Q: The target is a DUF3489 domain-containing protein from Rhodospirillales.

Target sequence: MAKATKKTSTNKSAARPKPAQKAGKQPTKAHPDKKSAQVLQLLRRPQGATISELSIATTWQPHSVRGFLSGTVKKRYGLKLTGEVVDGTRHYRVPA

Starting nanobody, numbered sequentially: EVQLVESGGGLVQAGGSLRLSCVASGITGGLELMAWYRQPPGNERDWVATIYGDNINYADSVKGRFTVSRDNAKNTLYLQMNSLEPEDTATYYCWDPFRNIWGQGTLVTVSS

Computed backbone of the complex, before any changes:
């Protein structure tokens, strides 16, 4: 939500924006929280998610995904991240 | 629909204290994971603290001065800020990461 206009109407917050296009890595006023929420939603699925699926969803490189899981999901958020190998590929999950 | 509303911001002198509240309405299923972020003027939004169940984590810059607590009966998240410094000046936001919902923010100004 974000919205605000009057074009700029009430200026209720100093940050705002955002067009929903290719999300690359250009965080303008940067709210990496959208990609964080996408990662969390995928990790909460019963089957979890692989690094490849998370990379595709976020457009992050695999090493950035791994860093996010260890630095943000586990340490900052304090979530219990588990991993299970299914057909040779590791699937990561957080419990509901 | 779920909404988060922060309050309690204002002008306070360095060394002072302030308590912010974040009230969640329209929720079903409770507040499992909640966070506080802040955006100093002209800067990006910075992580302040996260609470998940009984597990609370703080950014190094606020550890020992800020305390997060939660009242599940009121669906309210609190941020007690003590020993405030001018660099704590920012708009403070609460965030529900699982639902990806932000509050509108409450401005805290710490004067020297």
């Amino acid at each position: 939500m974000a919205k605000a206009t009057k074009k700029t109407s009430t200026n209720k917050s100093a940050a705002r924006p955002k067009p929903a296009q290719k999300a690359g890595k250009q965080p303008t006023k940067a709210h990496p929280d959208k990609k964080s929420a996408q990662v969390l939603q995928l990790l909460r699925r019963p089957q979890g998610a692989t690094i490849s699926e998370l990379s595709i969803a976020t457009t992050w490189q695999p090493h950035s995904v791994r860093g996010f899981l260890s630095g943000t999901v586990k340490k900052r958020y304090g979530l219990k991240l588990t991993g299970e190998v299914v057909d040779g590929t590791r699937h990561y999950r957080v419990p509901a | 629909e779920v909404q988060l509303v922060e309050s309690g911001g204002g002008l306070v002198q360095a060394g002072g204290s302030l308590r912010l509240s974040c009230v969640a309405s329209g929720i079903t299923g409770g507040l499992e994971l909640m966070a506080w972020y802040r955006q100093p003027p002209g800067n990006e939004r910075d992580w302040v603290a996260t609470i998940y169940g009984d597990n609370i984590n703080y950014a190094d810059s606020v550890k020992g001065r800020f305390t997060v607590s939660r009242d599940n009966a009121k669906n309210t998240l609190y941020l007690q800020m003590n020993s405030l410094e001018p660099e704590d000046t920012a708009t403070y936001y609460c965030w529900d990461p699982f639902r990806n919902i932000w509050g509108q923010g409450t401005l805290v100004t710490v004067s020297s």

A: All structures and binding outcomes here come from prediction, not measurement.

Q: The first mutant is F98E, in the binder's CDR3, where phenylalanine rests against target L40, R44 and L79. What happens?

A: It is predicted to be harmful, and no reliable pose emerges. Glutamate could pair with arginine, but probably covers the leucines poorly.

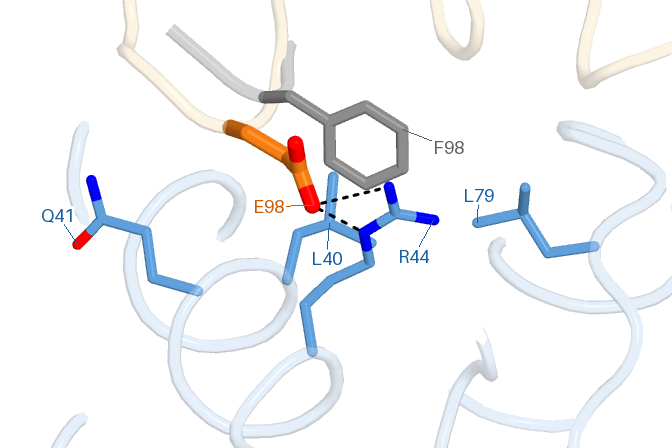
F98E beside target L40, R44 and L79, with the old side chain gray, the new one orange and target residues blue. Dashes in these pictures mark polar contacts in a single prediction; the description keeps to bonds found in a majority of the models.

Q: Binder L33, in CDR1, touches target Y77 and L79. How does L33I fare?

A: It scores below the starting design, with no dependable placement. Isoleucine is just as hydrophobic but branches nearer the backbone, so shape may matter here.

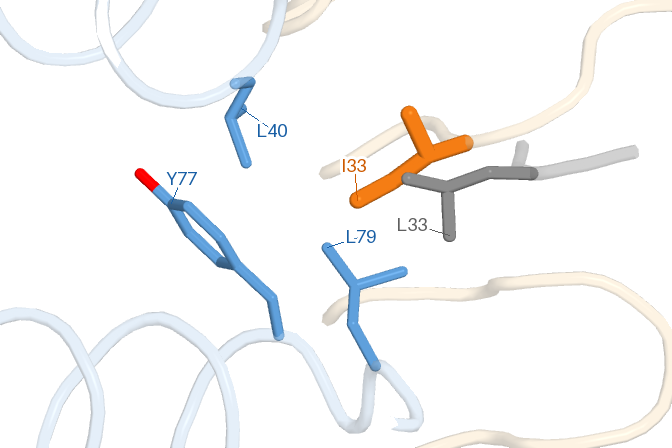
L33I with target L40, Y77 and L79.

Q: What about N57D in CDR2, where asparagine only grazes target K75 through G78?

A: This is expected to hurt, and the pose becomes uncertain. Despite the positive side chains nearby, aspartate may be a poor partner for backbone carbonyls, since it lacks asparagine's hydrogen-bond donor.

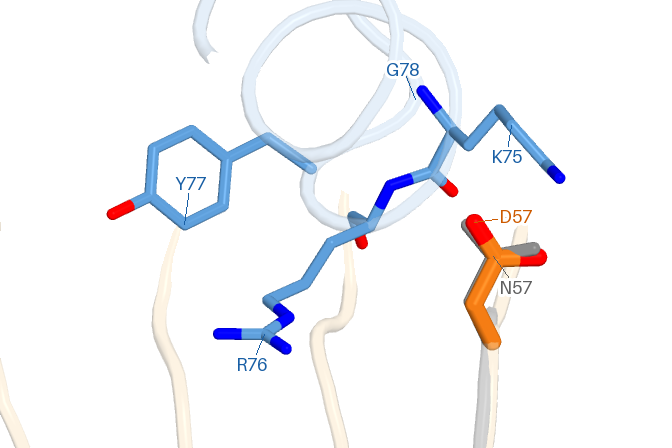
N57D laid onto the earlier pose, near target K75 through G78.

Q: Suppose Y52E in CDR2 is combined with F98P. The original rings both touch target L79, and F98 also meets L40 and R44.

A: The pair is computed to be unfavorable and yields no trustworthy complex. Losing aromatic cover over L79 is a plausible cause, though neither substitution can be singled out.

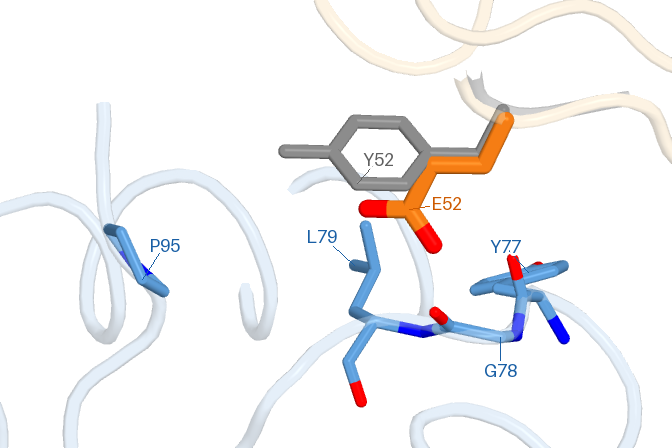
Y52E laid onto the earlier pose, near target Y77, L79 and P95.

Q: Binder N55, in CDR2, hydrogen-bonds to the backbone of target G78. What if N55Q accompanies F98E, which replaces the ring against target L40, R44 and L79?

A: The mutant scores below the start and lacks a convincing pose. F98E was already unfavorable alone, so the longer amide's effect is unclear.

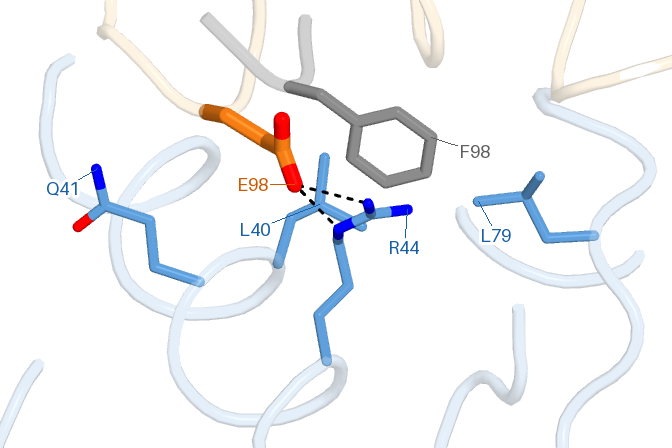
F98E from this pair, with target L40, R44 and L79.

Q: And N57F, putting a ring where asparagine brushes target K75 through G78?

A: It is predicted to be harmful, with no settled binding geometry. Like aspartate, phenylalanine has no side-chain donor, which suggests that asparagine's amide matters despite its light contact.

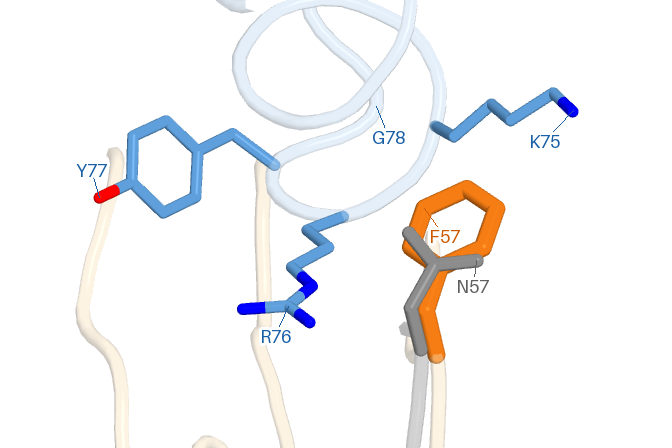
N57F alongside target K75 through G78.

Q: In CDR3, binder N100 lies against target A37. What does N100Y do?

A: It is expected to help and becomes the current lead. Tyrosine spreads over target D33, K34 and A37 and hydrogen-bonds to the K34 backbone. Binder Y37 and W95 also gain contact with target P32, and binder P97 with target Y77. A broad ring with a polar tip seems to suit this spot where loop meets helix.

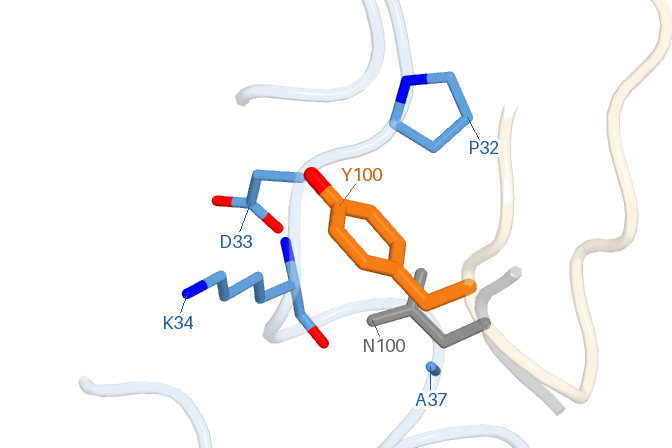
N100Y with target P32, D33, K34 and A37.

Q: In the current lead, binder L33 leans on target Y77. How about L33W?

A: It scores far below, and the complex cannot be placed reliably. Tryptophan may be too bulky for a site that seems particular about shape.

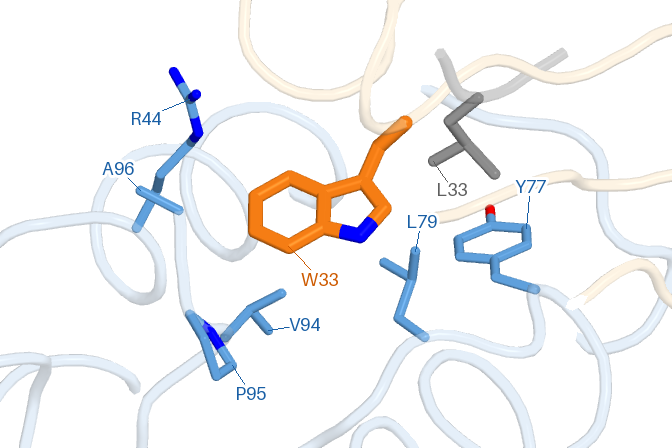
L33W among target R44, Y77, L79 and P95.

Q: Binder Y100 covers target D33, K34 and A37 and bonds to the K34 backbone. What follows from Y100D?

A: The substitution is computed to be strongly unfavorable, leaving no credible pose. Aspartate gives up the ring and the donor, and probably brings negative charge close to target D33.

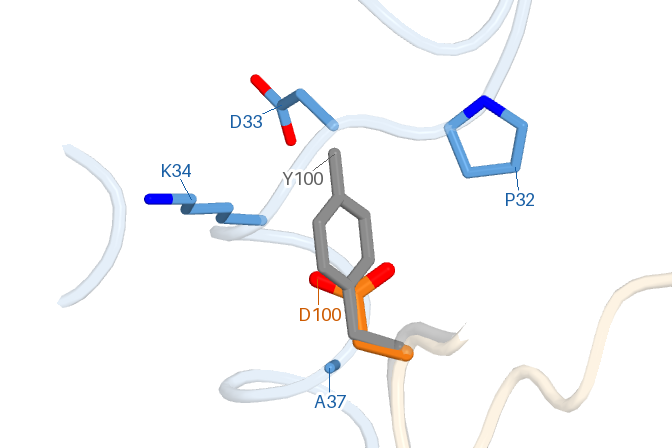
Y100D laid onto the earlier pose, near target D33, K34 and A37.

Q: F98Y adds a hydroxyl to the ring touching target L40, R44 and L79. What is the result?

A: It is predicted to be very helpful and joins N100Y in the current lead. Tyrosine keeps L40 and R44, while target L79 now meets binder L33 instead. Binder Y100 gains a hydrogen bond to the target's P32 backbone, and binder Y37 leaves P32. The gain may reflect this resettling, since no hydrogen bond appears for the new hydroxyl.

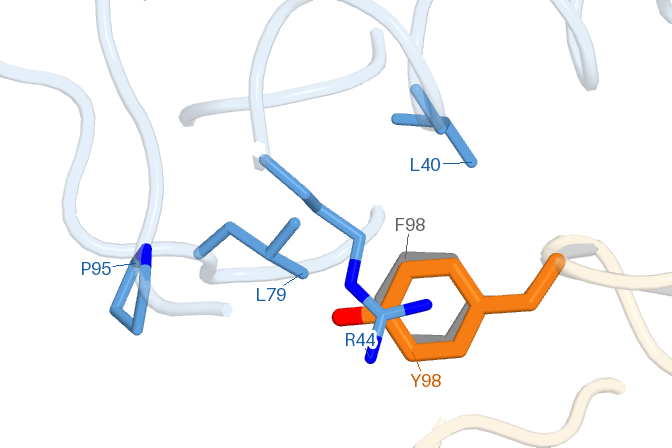
F98Y with target L40, R44 and L79.

Q: Take G53R with N55Y, both in CDR2. The glycine has no steady target contact, and the asparagine now only skims target G78.

A: Together they score above the current lead, so both are carried forward. Y55 hydrogen-bonds to the target's K75 backbone and lies against Y77 and G78, while R53 just brushes target P95 and A96. Binder E44 and R45 lose target A30 and H31, respectively. The contacts suggest tyrosine contributes more, but neither substitution is tested alone.

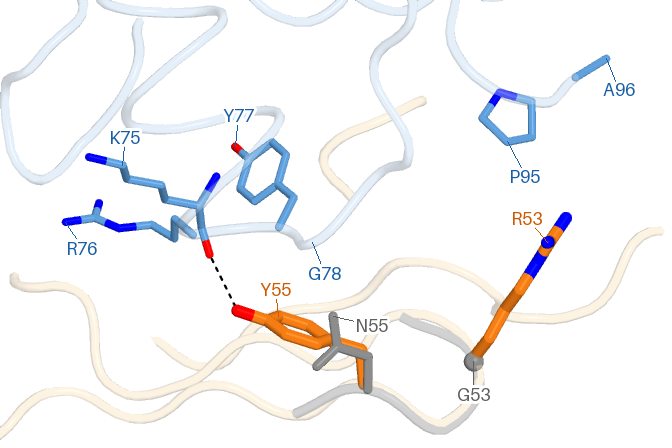
N55Y and G53R with target K75, Y77, G78, P95 and A96.

Q: What does L33P do to the binder leucine resting on target Y77?

A: It is expected to hurt badly, and no clear pose survives. Proline has less reach and restricts the backbone. With isoleucine and tryptophan also unfavorable, leucine's particular shape appears important.

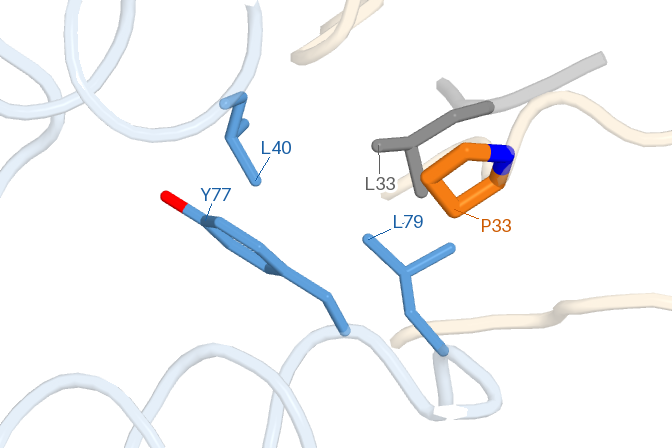
L33P with target L40, Y77 and L79.

Q: Consider Y98G with Y100E. Binder Y98 touches target L40 and R44, while Y100 covers target D33, K34 and A37 and bonds to the P32 backbone.

A: This mutant scores far below the current lead, without a reliable pose. Removing both rings probably strips away much of CDR3's packing, though the blame cannot be divided.

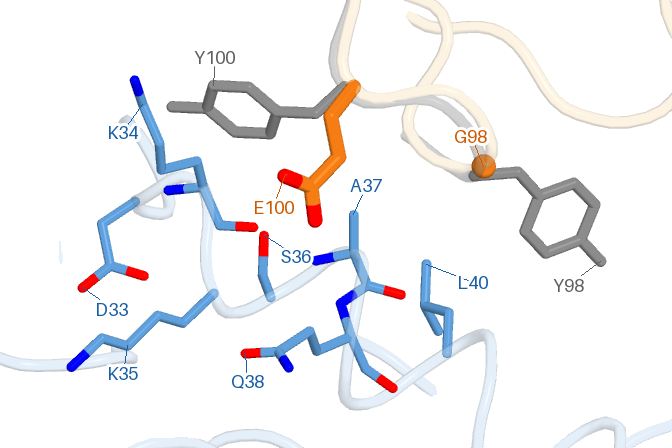
Y100E and Y98G laid onto the earlier pose, near target D33, K34, A37 and L40.

Q: Y100Q puts an amide in place of the tyrosine contacting target P32, D33, K34 and A37. How does it compare?

A: It is predicted to be very harmful, with the placement left uncertain. Glutamine can donate hydrogen bonds, so polarity without a ring seems insufficient.

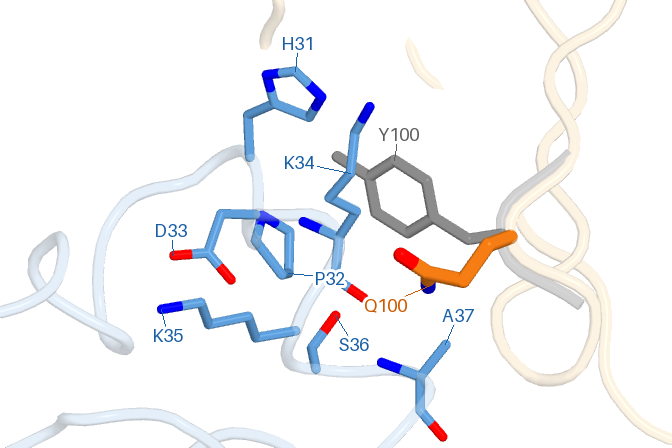
Y100Q laid onto the earlier pose, near target P32, D33, K34 and A37.

Q: And Y100F, which removes only the hydroxyl from that same tyrosine?

A: This is computed to be strongly unfavorable. Phenylalanine still covers target D33, K34 and A37, but the P32 hydrogen bond disappears, as does binder Y55's bond to target K75. Binder W102 moves from target H31 to P32, which binder Y37 also touches. The position apparently needs both ring and hydroxyl.

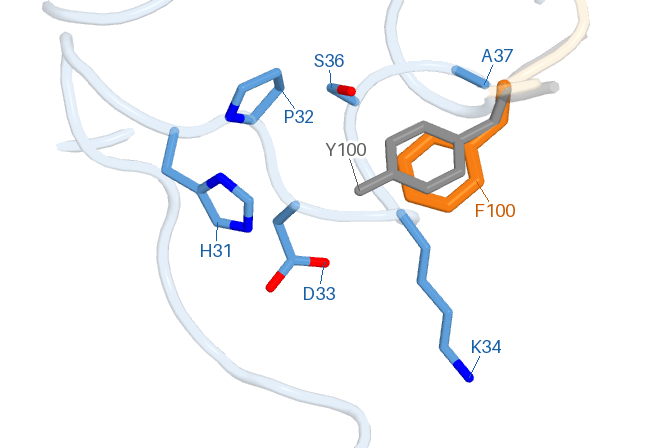
Y100F with target P32, D33, K34 and A37.

Q: What about Y98E alone, replacing the ring against target L40 and R44?

A: It scores below the current lead. Glutamate keeps contact with L40 and forms a salt bridge with R44, and binder R45 regains target H31. An exposed charge pair probably cannot make up for the lost aromatic packing.

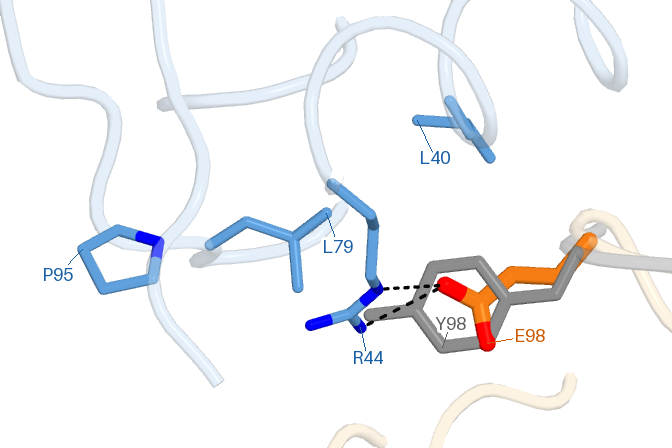
Y98E with target L40, R44 and L79.

Q: Binder P97, in CDR3, sits against target Y77. What is predicted for P97L?

A: It is expected to hurt greatly. Leucine keeps Y77 and adds target P32, which binder Y37 also reaches, while binder W102 loses target H31. The contacts hardly explain so large a drop; proline may hold the loop in shape.

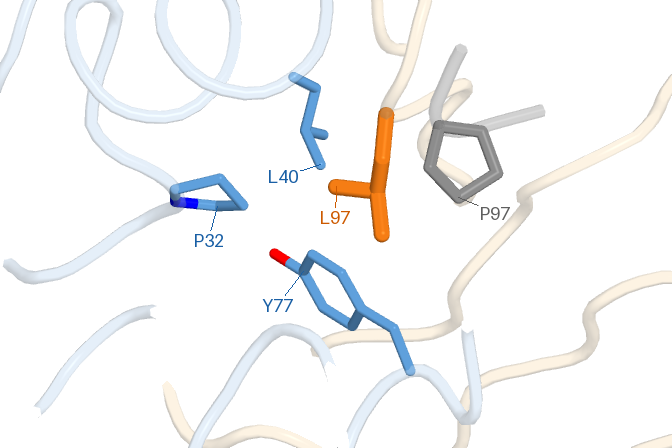
P97L with target P32, L40 and Y77.

Q: How does Y52H fare with W95I? Binder Y52 touches target L79, and W95, in CDR3, touches target P32 and Y77.

A: The combination is predicted to be very harmful. Histidine keeps L79, but isoleucine holds only P32. Binder Y100 loses its P32 hydrogen bond and W102 loses target H31. Binder Y37 gains P32 and a hydrogen bond to target Y77, and binder R45 regains H31. Smaller side chains may let the interface slip, though their separate effects are unknown.

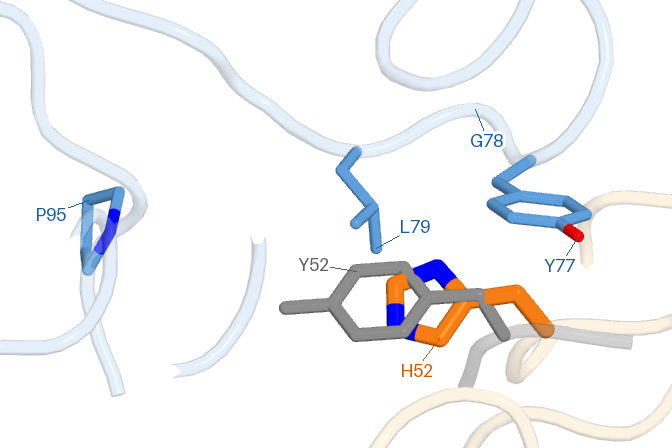
Y52H with target Y77, G78, L79 and P95.

Q: Which design is best overall?

A: The one carrying G53R, N55Y, F98Y and N100Y. It scores far above the start, and its interface is predicted with confidence.

Final sequence: EVQLVESGGGLVQAGGSLRLSCVASGITGGLELMAWYRQPPGNERDWVATIYRDYINYADSVKGRFTVSRDNAKNTLYLQMNSLEPEDTATYYCWDPYRYIWGQGTLVTVSS

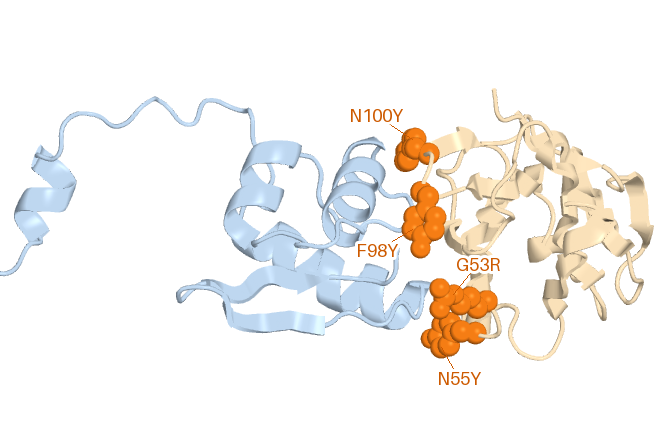
The whole final complex, with the target pale blue, the binder pale orange and side chains differing from the start as orange spheres.

Q: What does this target want from a binder?

A: The predictions favor aromatic packing combined with hydrogen bonds to the target's backbone. In CDR3, that means tyrosine at 98 against target L40 and R44, and tyrosine at 100 covering D33, K34 and A37 while bonding to P32.

Target Y77 is a hub, surrounded by binder L33, T50, Y55, W95 and P97, with leucine preferred at 33 and proline at 97. In CDR2, Y55, introduced alongside R53, bonds to the target's K75 backbone. N57's small amide bonds to the backbone of K75 and R76, and Y52 covers target L79. From the framework, W47 meets target R76, while Y37 and W102 meet target H31.

The predictions argue against acidic side chains at binder positions 57, 98 and 100, even with positive target residues nearby. They also disfavor a bulky ring at 57, reshaping 33 or 97, shrinking 52 and 95 together, and removing either the ring or the hydroxyl at 100.